# Building an antibody Fv against a greasy, charge-flanked site on a HepT-like ribonuclease domain

This site poses a mixed chemical problem. Greasy side chains on its helices need to be covered by something equally greasy, yet acidic and basic residues lie among and around them, so a binder must bury the one without mishandling the other. The target is a HepT-like ribonuclease domain-containing protein, and the binder is an antibody Fv. Both the structures and the outcomes described here were computed; nothing was measured. Residue numbers run sequentially along each chain as shown, not by an antibody numbering scheme.

Target sequence: MRGGDPGLYIELMAKAARDAIIFVEGLSDQDFLIDEKTQHAVSMCLIVIGENAKRLFAVAPDAMRGHDDIPWISMARMRDRIAHGYEDLHMGVIWKTVRDDLPPLVKALETMLLSYPDPESSTHDRA

Starting design: VH: QVQLQQPGTDLVKPGASVKLSCKASGYTSTFPSFHWVKQRPGQGLEWIGNIEDLFGGINQNEKFKNKATLTVDKSSSTAYMHLSSLTSEDSAVYYCAIAAQPSTYWGQGTTLTVSS VL: DIVMTQSQKFMSTSVGDRVSVTCKASQNKPIFVAWYQQKPGQSPKALIYSITELYSGVPDRFTGSGSGTDFTLTISDVQSEDLTEYFCEQVNPLNNTFGGGTKLEIK

Predicted structure:
Amino acid sequence: MRGGDPGLYIELMAKAARDAIIFVEGLSDQDFLIDEKTQHAVSMCLIVIGENAKRLFAVAPDAMRGHDDIPWISMARMRDRIAHGYEDLHMGVIWKTVRDDLPPLVKALETMLLSYPDPESSTHDRA
Amino acid sequence: QVQLQQPGTDLVKPGASVKLSCKASGYTSTFPSFHWVKQRPGQGLEWIGNIEDLFGGINQNEKFKNKATLTVDKSSSTAYMHLSSLTSEDSAVYYCAIAAQPSTYWGQGTTLTVSS
Amino acid sequence: DIVMTQSQKFMSTSVGDRVSVTCKASQNKPIFVAWYQQKPGQSPKALIYSITELYSGVPDRFTGSGSGTDFTLTISDVQSEDLTEYFCEQVNPLNNTFGGGTKLEIK
Repeated sequence: MRGGDPGLYIELMAKAARDAIIFVEGLSDQDFLIDEKTQHAVSMCLIVIGENAKRLFAVAPDAMRGHDDIPWISMARMRDRIAHGYEDLHMGVIWKTVRDDLPPLVKALETMLLSYPDPESSTHDRA
Repeated sequence: QVQLQQPGTDLVKPGASVKLSCKASGYTSTFPSFHWVKQRPGQGLEWIGNIEDLFGGINQNEKFKNKATLTVDKSSSTAYMHLSSLTSEDSAVYYCAIAAQPSTYWGQGTTLTVSS
Repeated sequence: DIVMTQSQKFMSTSVGDRVSVTCKASQNKPIFVAWYQQKPGQSPKALIYSITELYSGVPDRFTGSGSGTDFTLTISDVQSEDLTEYFCEQVNPLNNTFGGGTKLEIK
């Protein structure tokens, strides 16, 4: 069944979280609220985070044990809200998520990745 | 240590609304989640929904979508549940719980009585 | 929605025994399972999260196990204070649902 590598899913989550943080670097909240291109890019990053959390939950839920500092179910729910209700989202919620929630999430995911060393793994396509 | 404060009882008339509160203190979790649970006398536990710190997510049991509205005031660490159009079916103990690492902590519950 | 069924509403046991409370999910999907204890007139107390993980301060005579659709809370060396009600709860990306509860009674 090794269609899914748990380390790959965790790495994809961490990468998407880092990208979202980079995309808003140097912006104020007011800059973000009128920057539709950055809004879409960040929203896609959040979808990627939640989608890979769902994939990890489906194939290797045991990998989540002992990582209670990572909000696994909440990330999956976040993806569903963005994908199915984007027109109703307040962009201030997206902004706050990227600024307040993603930095500690990146730290937690990178710590977890220390248990999954795979020097041969290079992502074929990260999206 | 984590503590949740809920008012002990509330008595209301049918058709009215009520706003239940749950003040939390002592948690250190980065991603707390406030849950609401209904328990009618002599019956089991029924999940109403939760409100999460991550993404400000609100998730609700479909049964309660038109009955309960969940909010949180982060500055006071107080979760609220507004129940509308009350009937005798809404008479129950309403618990709040906080999922805050490493544990889930429960309030003592508010006993709501809807009586004419 | 995933329904959690605790098929035995009552179970008889004795102090010192080993007892297992079961919970069955209606669908074979990835879920996490939590277990709660509730004494009469009290709020629930968390025992187990993520199927097997013991909450801090919970005695190690409580053990969680299971996979697929079948989940179990086992109490080894039952104490008199354990003769109360137990609920399972499933957690998945869509929602949470509770089982109907199982009361442990003295034999």

In the starting model, heavy-chain Phe31, Leu54 and Phe55 covered the greasy part of the site, which includes target Pro71, Met75, Met78, Ile82, Val93 and Leu105. Heavy-chain Glu52 formed a salt bridge with target Arg77. The light chain lay over target Phe57, Met64 and Ile73, and reached target Arg65 and Asp68 at the edge. This design was the first reference.

## 1. Light-chain N92K

This variant put a lysine in CDR-L3, and it ranked far lower than the reference. Asn92 had made a hydrogen bond to target Arg77 through its backbone. With Lys92, the model no longer settled on a reliable placement at the site. A likely reason is that a second positive charge beside Arg77 was repelled. The reference stayed unchanged.

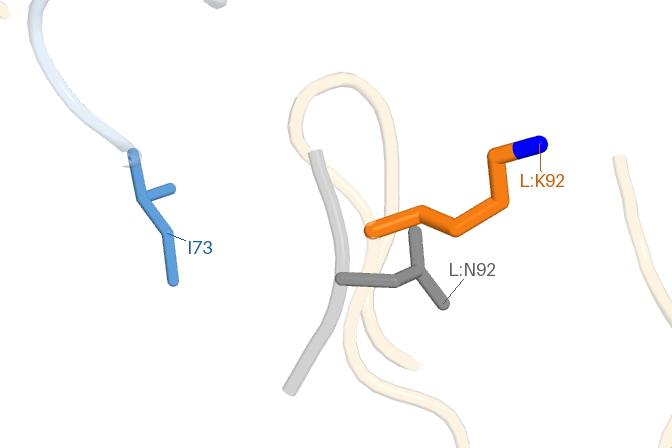
Light-chain N92K, with the old side chain in gray, the new one in orange and target Ile73 in blue. Dashes in these pictures mark polar contacts in a single prediction; the text follows the consensus of the predictions, so the two can differ.

## 2. Heavy-chain D53S

Here an acidic residue in CDR-H2 became a small, neutral one. The variant scored far above the reference and replaced it. Asp53 had sat close to target Asp101, negative facing negative, while Ser53 made only slight contact there. The gain probably came from removing that repulsion rather than from any new attraction.

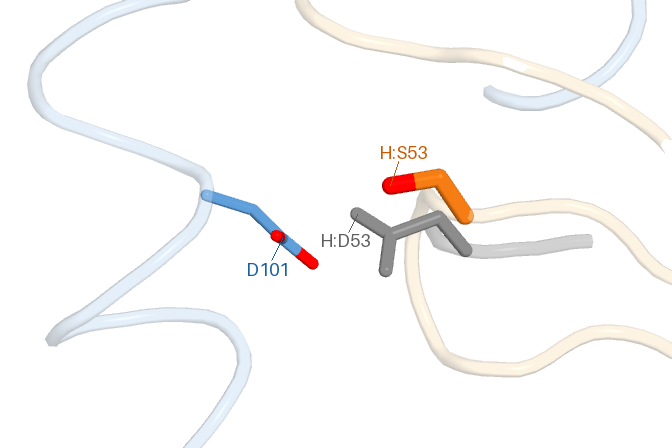
Heavy-chain D53S, shown with target Asp101.

## 3. Light-chain L94D

The next change swapped a greasy CDR-L3 residue for an acidic one, and was predicted to be helpful: the variant ranked higher and became the reference. Leu94 had only grazed target Arg77. Asp94 came close to target Asp80, a like charge that would normally count against it. The contacts therefore do not explain the gain.

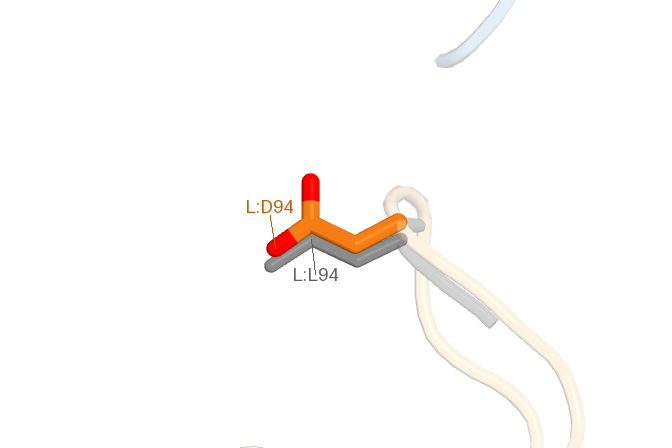
Light-chain L94D, where no target residue is close enough to be drawn.

## 4. Heavy-chain A100L

Enlarging this CDR-H3 residue gave a variant that scored below the reference, so Ala100 was kept. Alanine had made no steady contact with the target, whereas Leu100 rested against target Asp68. Heavy-chain Ser29 and Gln101 also gained side-chain hydrogen bonds to the target backbone, but heavy-chain Asn59 lost Arg77 and light-chain Phe32 lost Trp72. Perhaps a greasy side chain gained little from a charged neighbor.

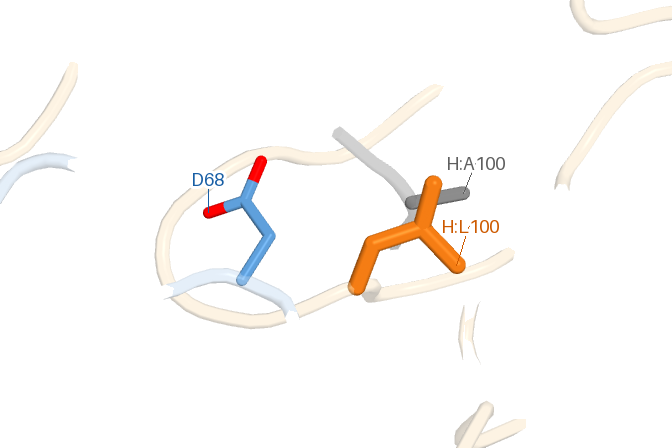
Heavy-chain A100L beside target Asp68, with the old binder laid onto the new pose.

## 5. Heavy-chain L54R

An arginine in the middle of CDR-H2 was predicted to be very harmful, ranking far below the reference, which was retained. Leu54 had lain against target Pro71, Ser74, Met75, Met78 and Asp101. The arginine variant had no dependable placement on the target. Burying a charge among greasy residues is costly, and the nearby Asp101 apparently did not make up for it.

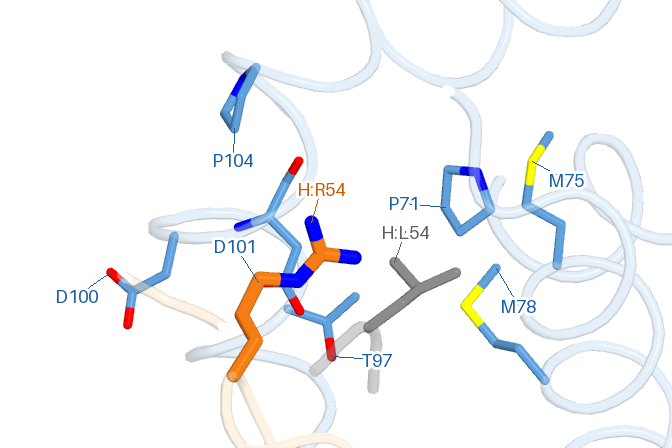
Heavy-chain L54R laid onto the earlier design's pose, with target Pro71, Met75, Met78, Thr97, Asp100, Asp101 and Pro104.

## 6. Light-chain V91W

With the largest side chain in place of a compact one in CDR-L3, the variant scored below the reference and was set aside. Val91 had packed against target Ile73; Trp91, despite its size, scarcely met it. The bulk may simply have been too great for the space available.

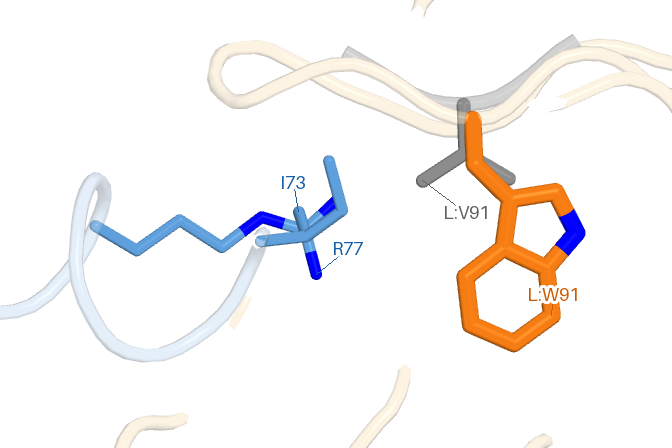
Light-chain V91W, shown with target Ile73 and Arg77.

## 7. Heavy-chain F31R

This change in CDR-H1 replaced an aromatic ring with a positive charge and sent the variant far below the reference, which did not change. Phe31 had covered target Pro71, Asp101, Pro104 and Leu105, while Arg31 held no lasting contact. Neighbors rearranged: heavy-chain Phe55 moved onto Pro71, Ser74 and Met75, Leu54 gave up the last two, and Thr30 lost Pro104. Arginine was probably too polar to replace the ring's greasy contacts.

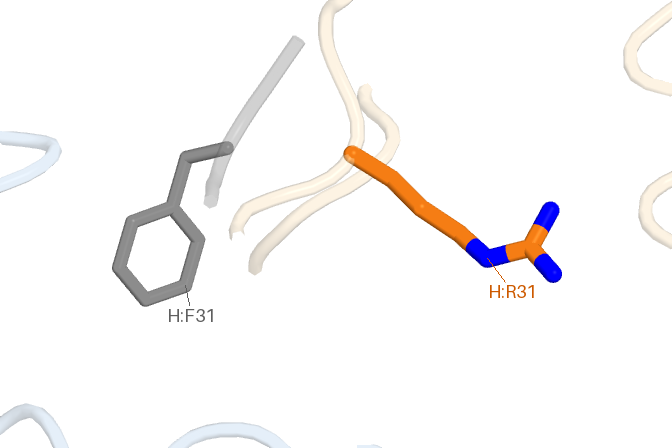
Heavy-chain F31R, with the old binder laid onto the new pose and no target residue close enough to be drawn.

## 8. Heavy-chain L54F

Position 54 was changed again, this time to an aromatic residue. The variant ranked higher and became the reference. Phe54 kept every contact that Leu54 had made, with target Pro71, Ser74, Met75, Met78 and Asp101, and added Leu105. A larger greasy surface plausibly suited this greasy neighborhood better.

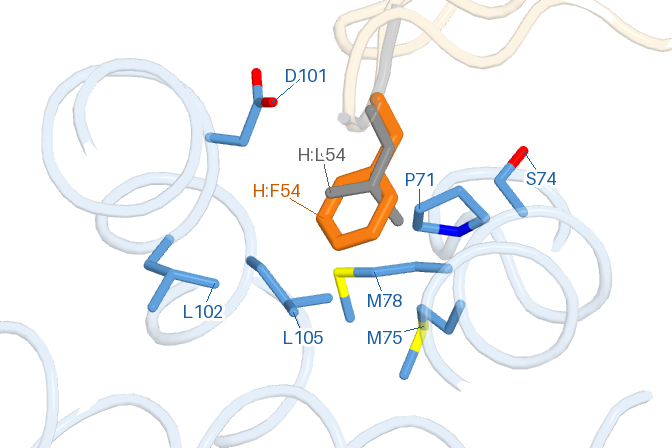
Heavy-chain L54F, shown with target Pro71, Ser74, Met75, Met78, Asp101, Leu102 and Leu105.

## 9. Light-chain I31P

Proline in CDR-L1 was predicted to be strongly harmful, and the variant was not adopted. Ile31 had packed on target Phe57 and Ile73; Pro31 only brushed Phe57. The whole pose moved, and the light chain lost contacts from Phe32 to Trp72, Tyr49 to Asp68 and Glu53 to Arg65. Proline's smaller greasy surface may have contributed, but the shift makes a single cause hard to isolate.

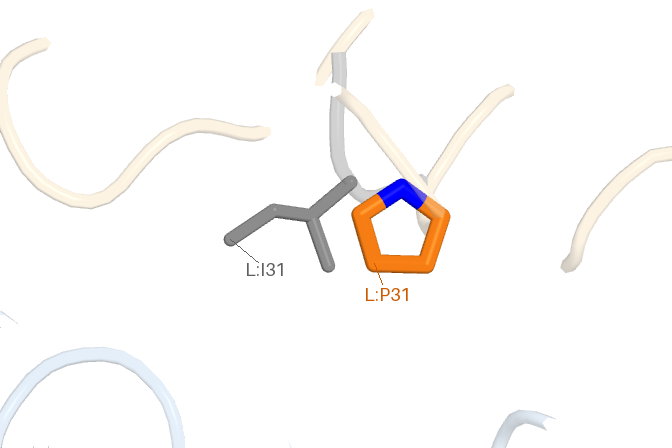
Light-chain I31P, with the old binder laid onto the new pose and no target residue close enough to be drawn.

## 10. Light-chain I31L

A much gentler change at the same position, isoleucine to leucine, still scored below the reference, so Ile31 remained. Leu31 kept target Phe57 but lost Ile73. Light-chain Phe32 and Tyr49 also lost Trp72 and Asp68, while heavy-chain Gln101 gained contact with Pro71 and a hydrogen bond to the backbone of Trp72. Since the two residues are equally greasy, shape probably mattered here.

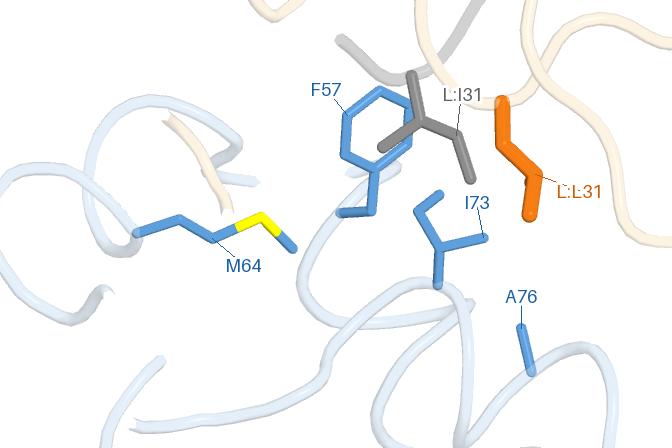
Light-chain I31L, shown with target Phe57, Met64, Ile73 and Ala76.

## 11. Light-chain P93D

Exchanging this CDR-L3 proline for an aspartate was predicted to be harmless: the variant ranked about level with the reference, which was kept. Pro93 had touched target Ala76 and made a backbone hydrogen bond to Arg77. Asp93 gave up both and formed a salt bridge with target Lys54 instead. The new charge pairing may have roughly offset what was lost.

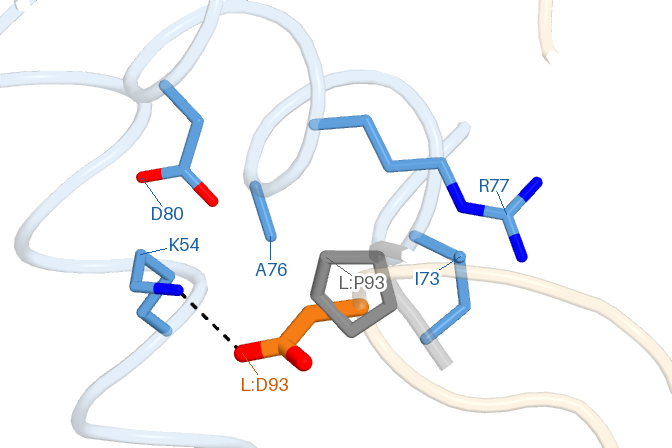
Light-chain P93D, shown with target Lys54, Ile73, Ala76, Arg77 and Asp80.

## 12. Heavy-chain F55D

The neighboring CDR-H2 phenylalanine became an aspartate, and the variant fell far below the reference, so Phe55 stayed. It had covered target Met78, Arg81, Ile82, Leu89, Val93 and Thr97, with a backbone hydrogen bond to Asp101. Asp55 kept only Arg81, now through a salt bridge. One charge pair evidently could not repay so much lost greasy contact.

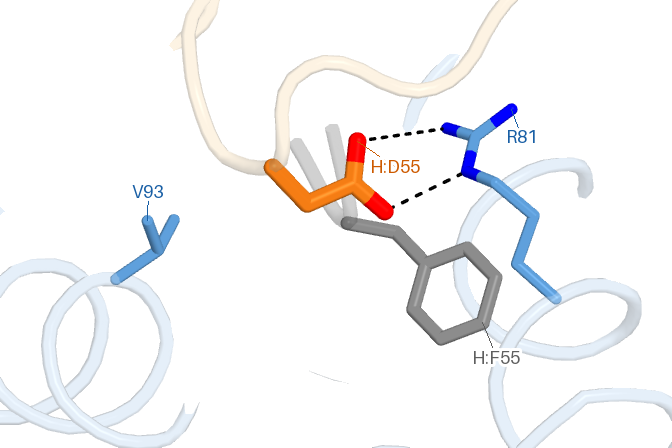
Heavy-chain F55D beside target Arg81 and Val93, with the old binder laid onto the new pose.

## 13. Light-chain E53K

Reversing the charge at this CDR-L2 position made little predicted difference; the variant scored about the same and was not carried forward. Glu53 had packed on target Arg65. Lys53 instead made a side-chain hydrogen bond to the backbone of Arg65, which light-chain Ile31 and Phe32 also contacted, while Tyr49 lost Asp68. That hydrogen bond may have offset the unfavorable pairing of two positive charges.

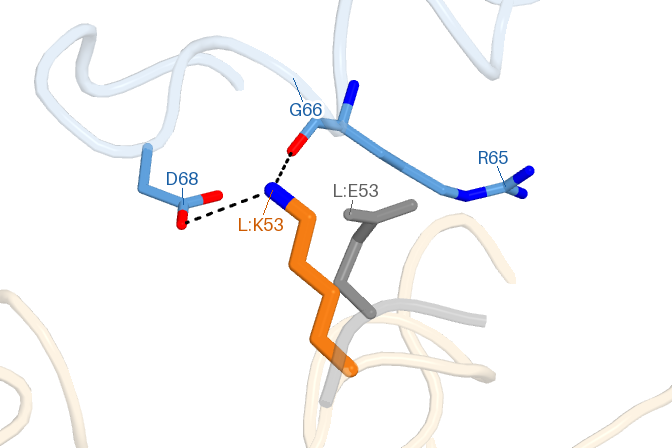
Light-chain E53K, shown with target Arg65, Gly66 and Asp68.

## 14. Heavy-chain N50E

Adding an acid in CDR-H2 gave a variant that ranked lower, and Asn50 was retained. Asn50 had barely met target Arg77, whereas Glu50 formed a salt bridge with it. On contacts alone this looks like a gain, so they do not account for the result. One possibility is that heavy-chain Glu52 already served Arg77, leaving little for a second acid to add.

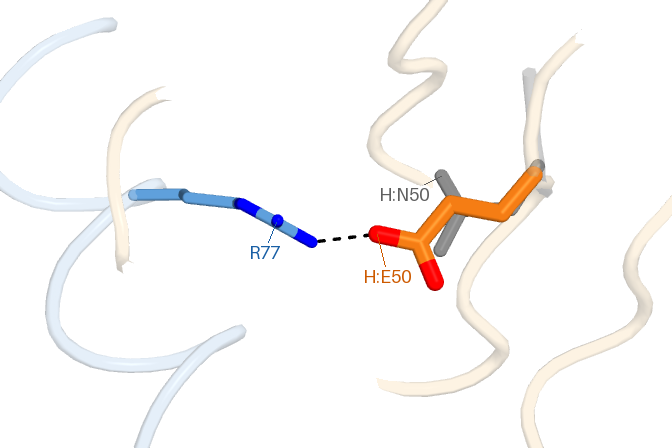
Heavy-chain N50E, shown with target Arg77.

## 15. Light-chain E53L

A greasy residue at light-chain position 53 was predicted to be harmful, and the reference again stood. Leu53 touched target Asp62 as well as Arg65, so it did not lack contact. Elsewhere, heavy-chain Phe31 lost Leu105, and light-chain Ile31 and Phe32 lost Ile73 and Trp72. A greasy side chain was probably a poor match for two charged neighbors.

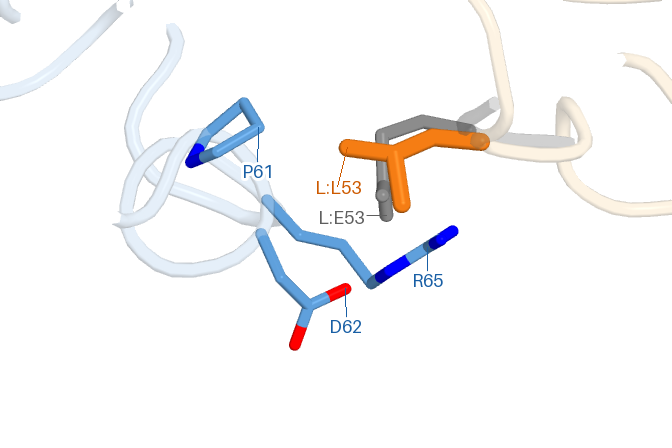
Light-chain E53L beside target Pro61, Asp62 and Arg65, with the old binder laid onto the new pose.

## 16. Heavy-chain F54N

Asparagine in place of the phenylalanine at position 54 put the variant far below the reference, which was left as it was. Phe54's broad contact, from target Pro71 to Leu105, shrank to a faint touch on Val93. The pose shifted, and heavy-chain Thr30 and Phe31 both lost Pro104. A small polar side chain likely could not fill a greasy role.

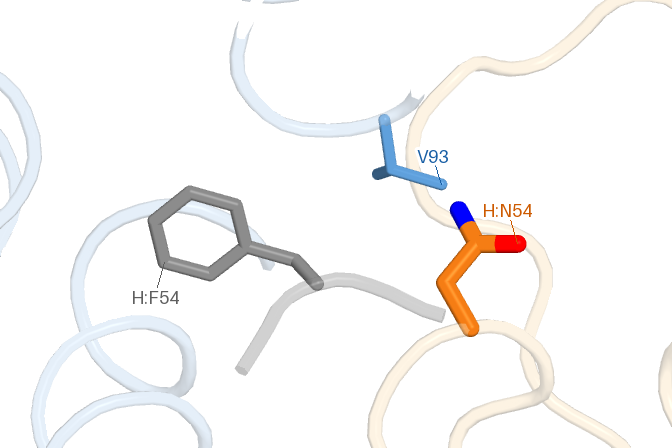
Heavy-chain F54N beside target Val93, with the old binder laid onto the new pose.

## The final design

The best design overall was the reference set at the eighth variant, carrying heavy-chain D53S and L54F with light-chain L94D. It ranked far above the starting design, and its predicted interface was modelled with confidence. Whether it truly binds is unknown.

Final design: VH: QVQLQQPGTDLVKPGASVKLSCKASGYTSTFPSFHWVKQRPGQGLEWIGNIESFFGGINQNEKFKNKATLTVDKSSSTAYMHLSSLTSEDSAVYYCAIAAQPSTYWGQGTTLTVSS VL: DIVMTQSQKFMSTSVGDRVSVTCKASQNKPIFVAWYQQKPGQSPKALIYSITELYSGVPDRFTGSGSGTDFTLTISDVQSEDLTEYFCEQVNPDNNTFGGGTKLEIK

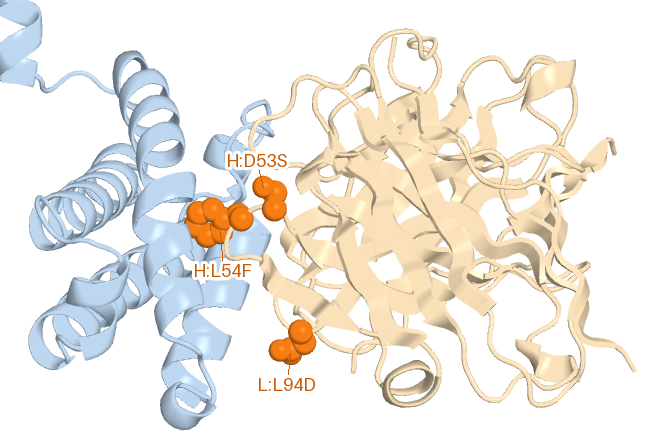
The whole final complex, with the target in pale blue, the binder in pale orange and the side chains that differ from the start as orange spheres.

## What this site asks of a binder

The predictions favor a greasy heavy-chain core. Positions 31 and 55 kept phenylalanine, and position 54 favored phenylalanine over leucine; charged or small polar replacements there were strongly disfavored. Heavy-chain position 53, near target Asp101, favored neutral serine over an acid.

The light chain called for closer fitting. Position 31 favored isoleucine over both leucine and proline, and position 91 favored valine over tryptophan. Beside target Arg77, lysine at position 92 is best avoided. At position 53, near Arg65, glutamate and lysine fared alike while leucine did worse. Position 93 tolerated either proline or aspartate.

New contacts alone were a poor guide: leucine at heavy-chain position 100 and glutamate at position 50 both gained them and still ranked lower. The benefit of aspartate at light-chain position 94 remains unexplained, so it is weak ground for a general rule.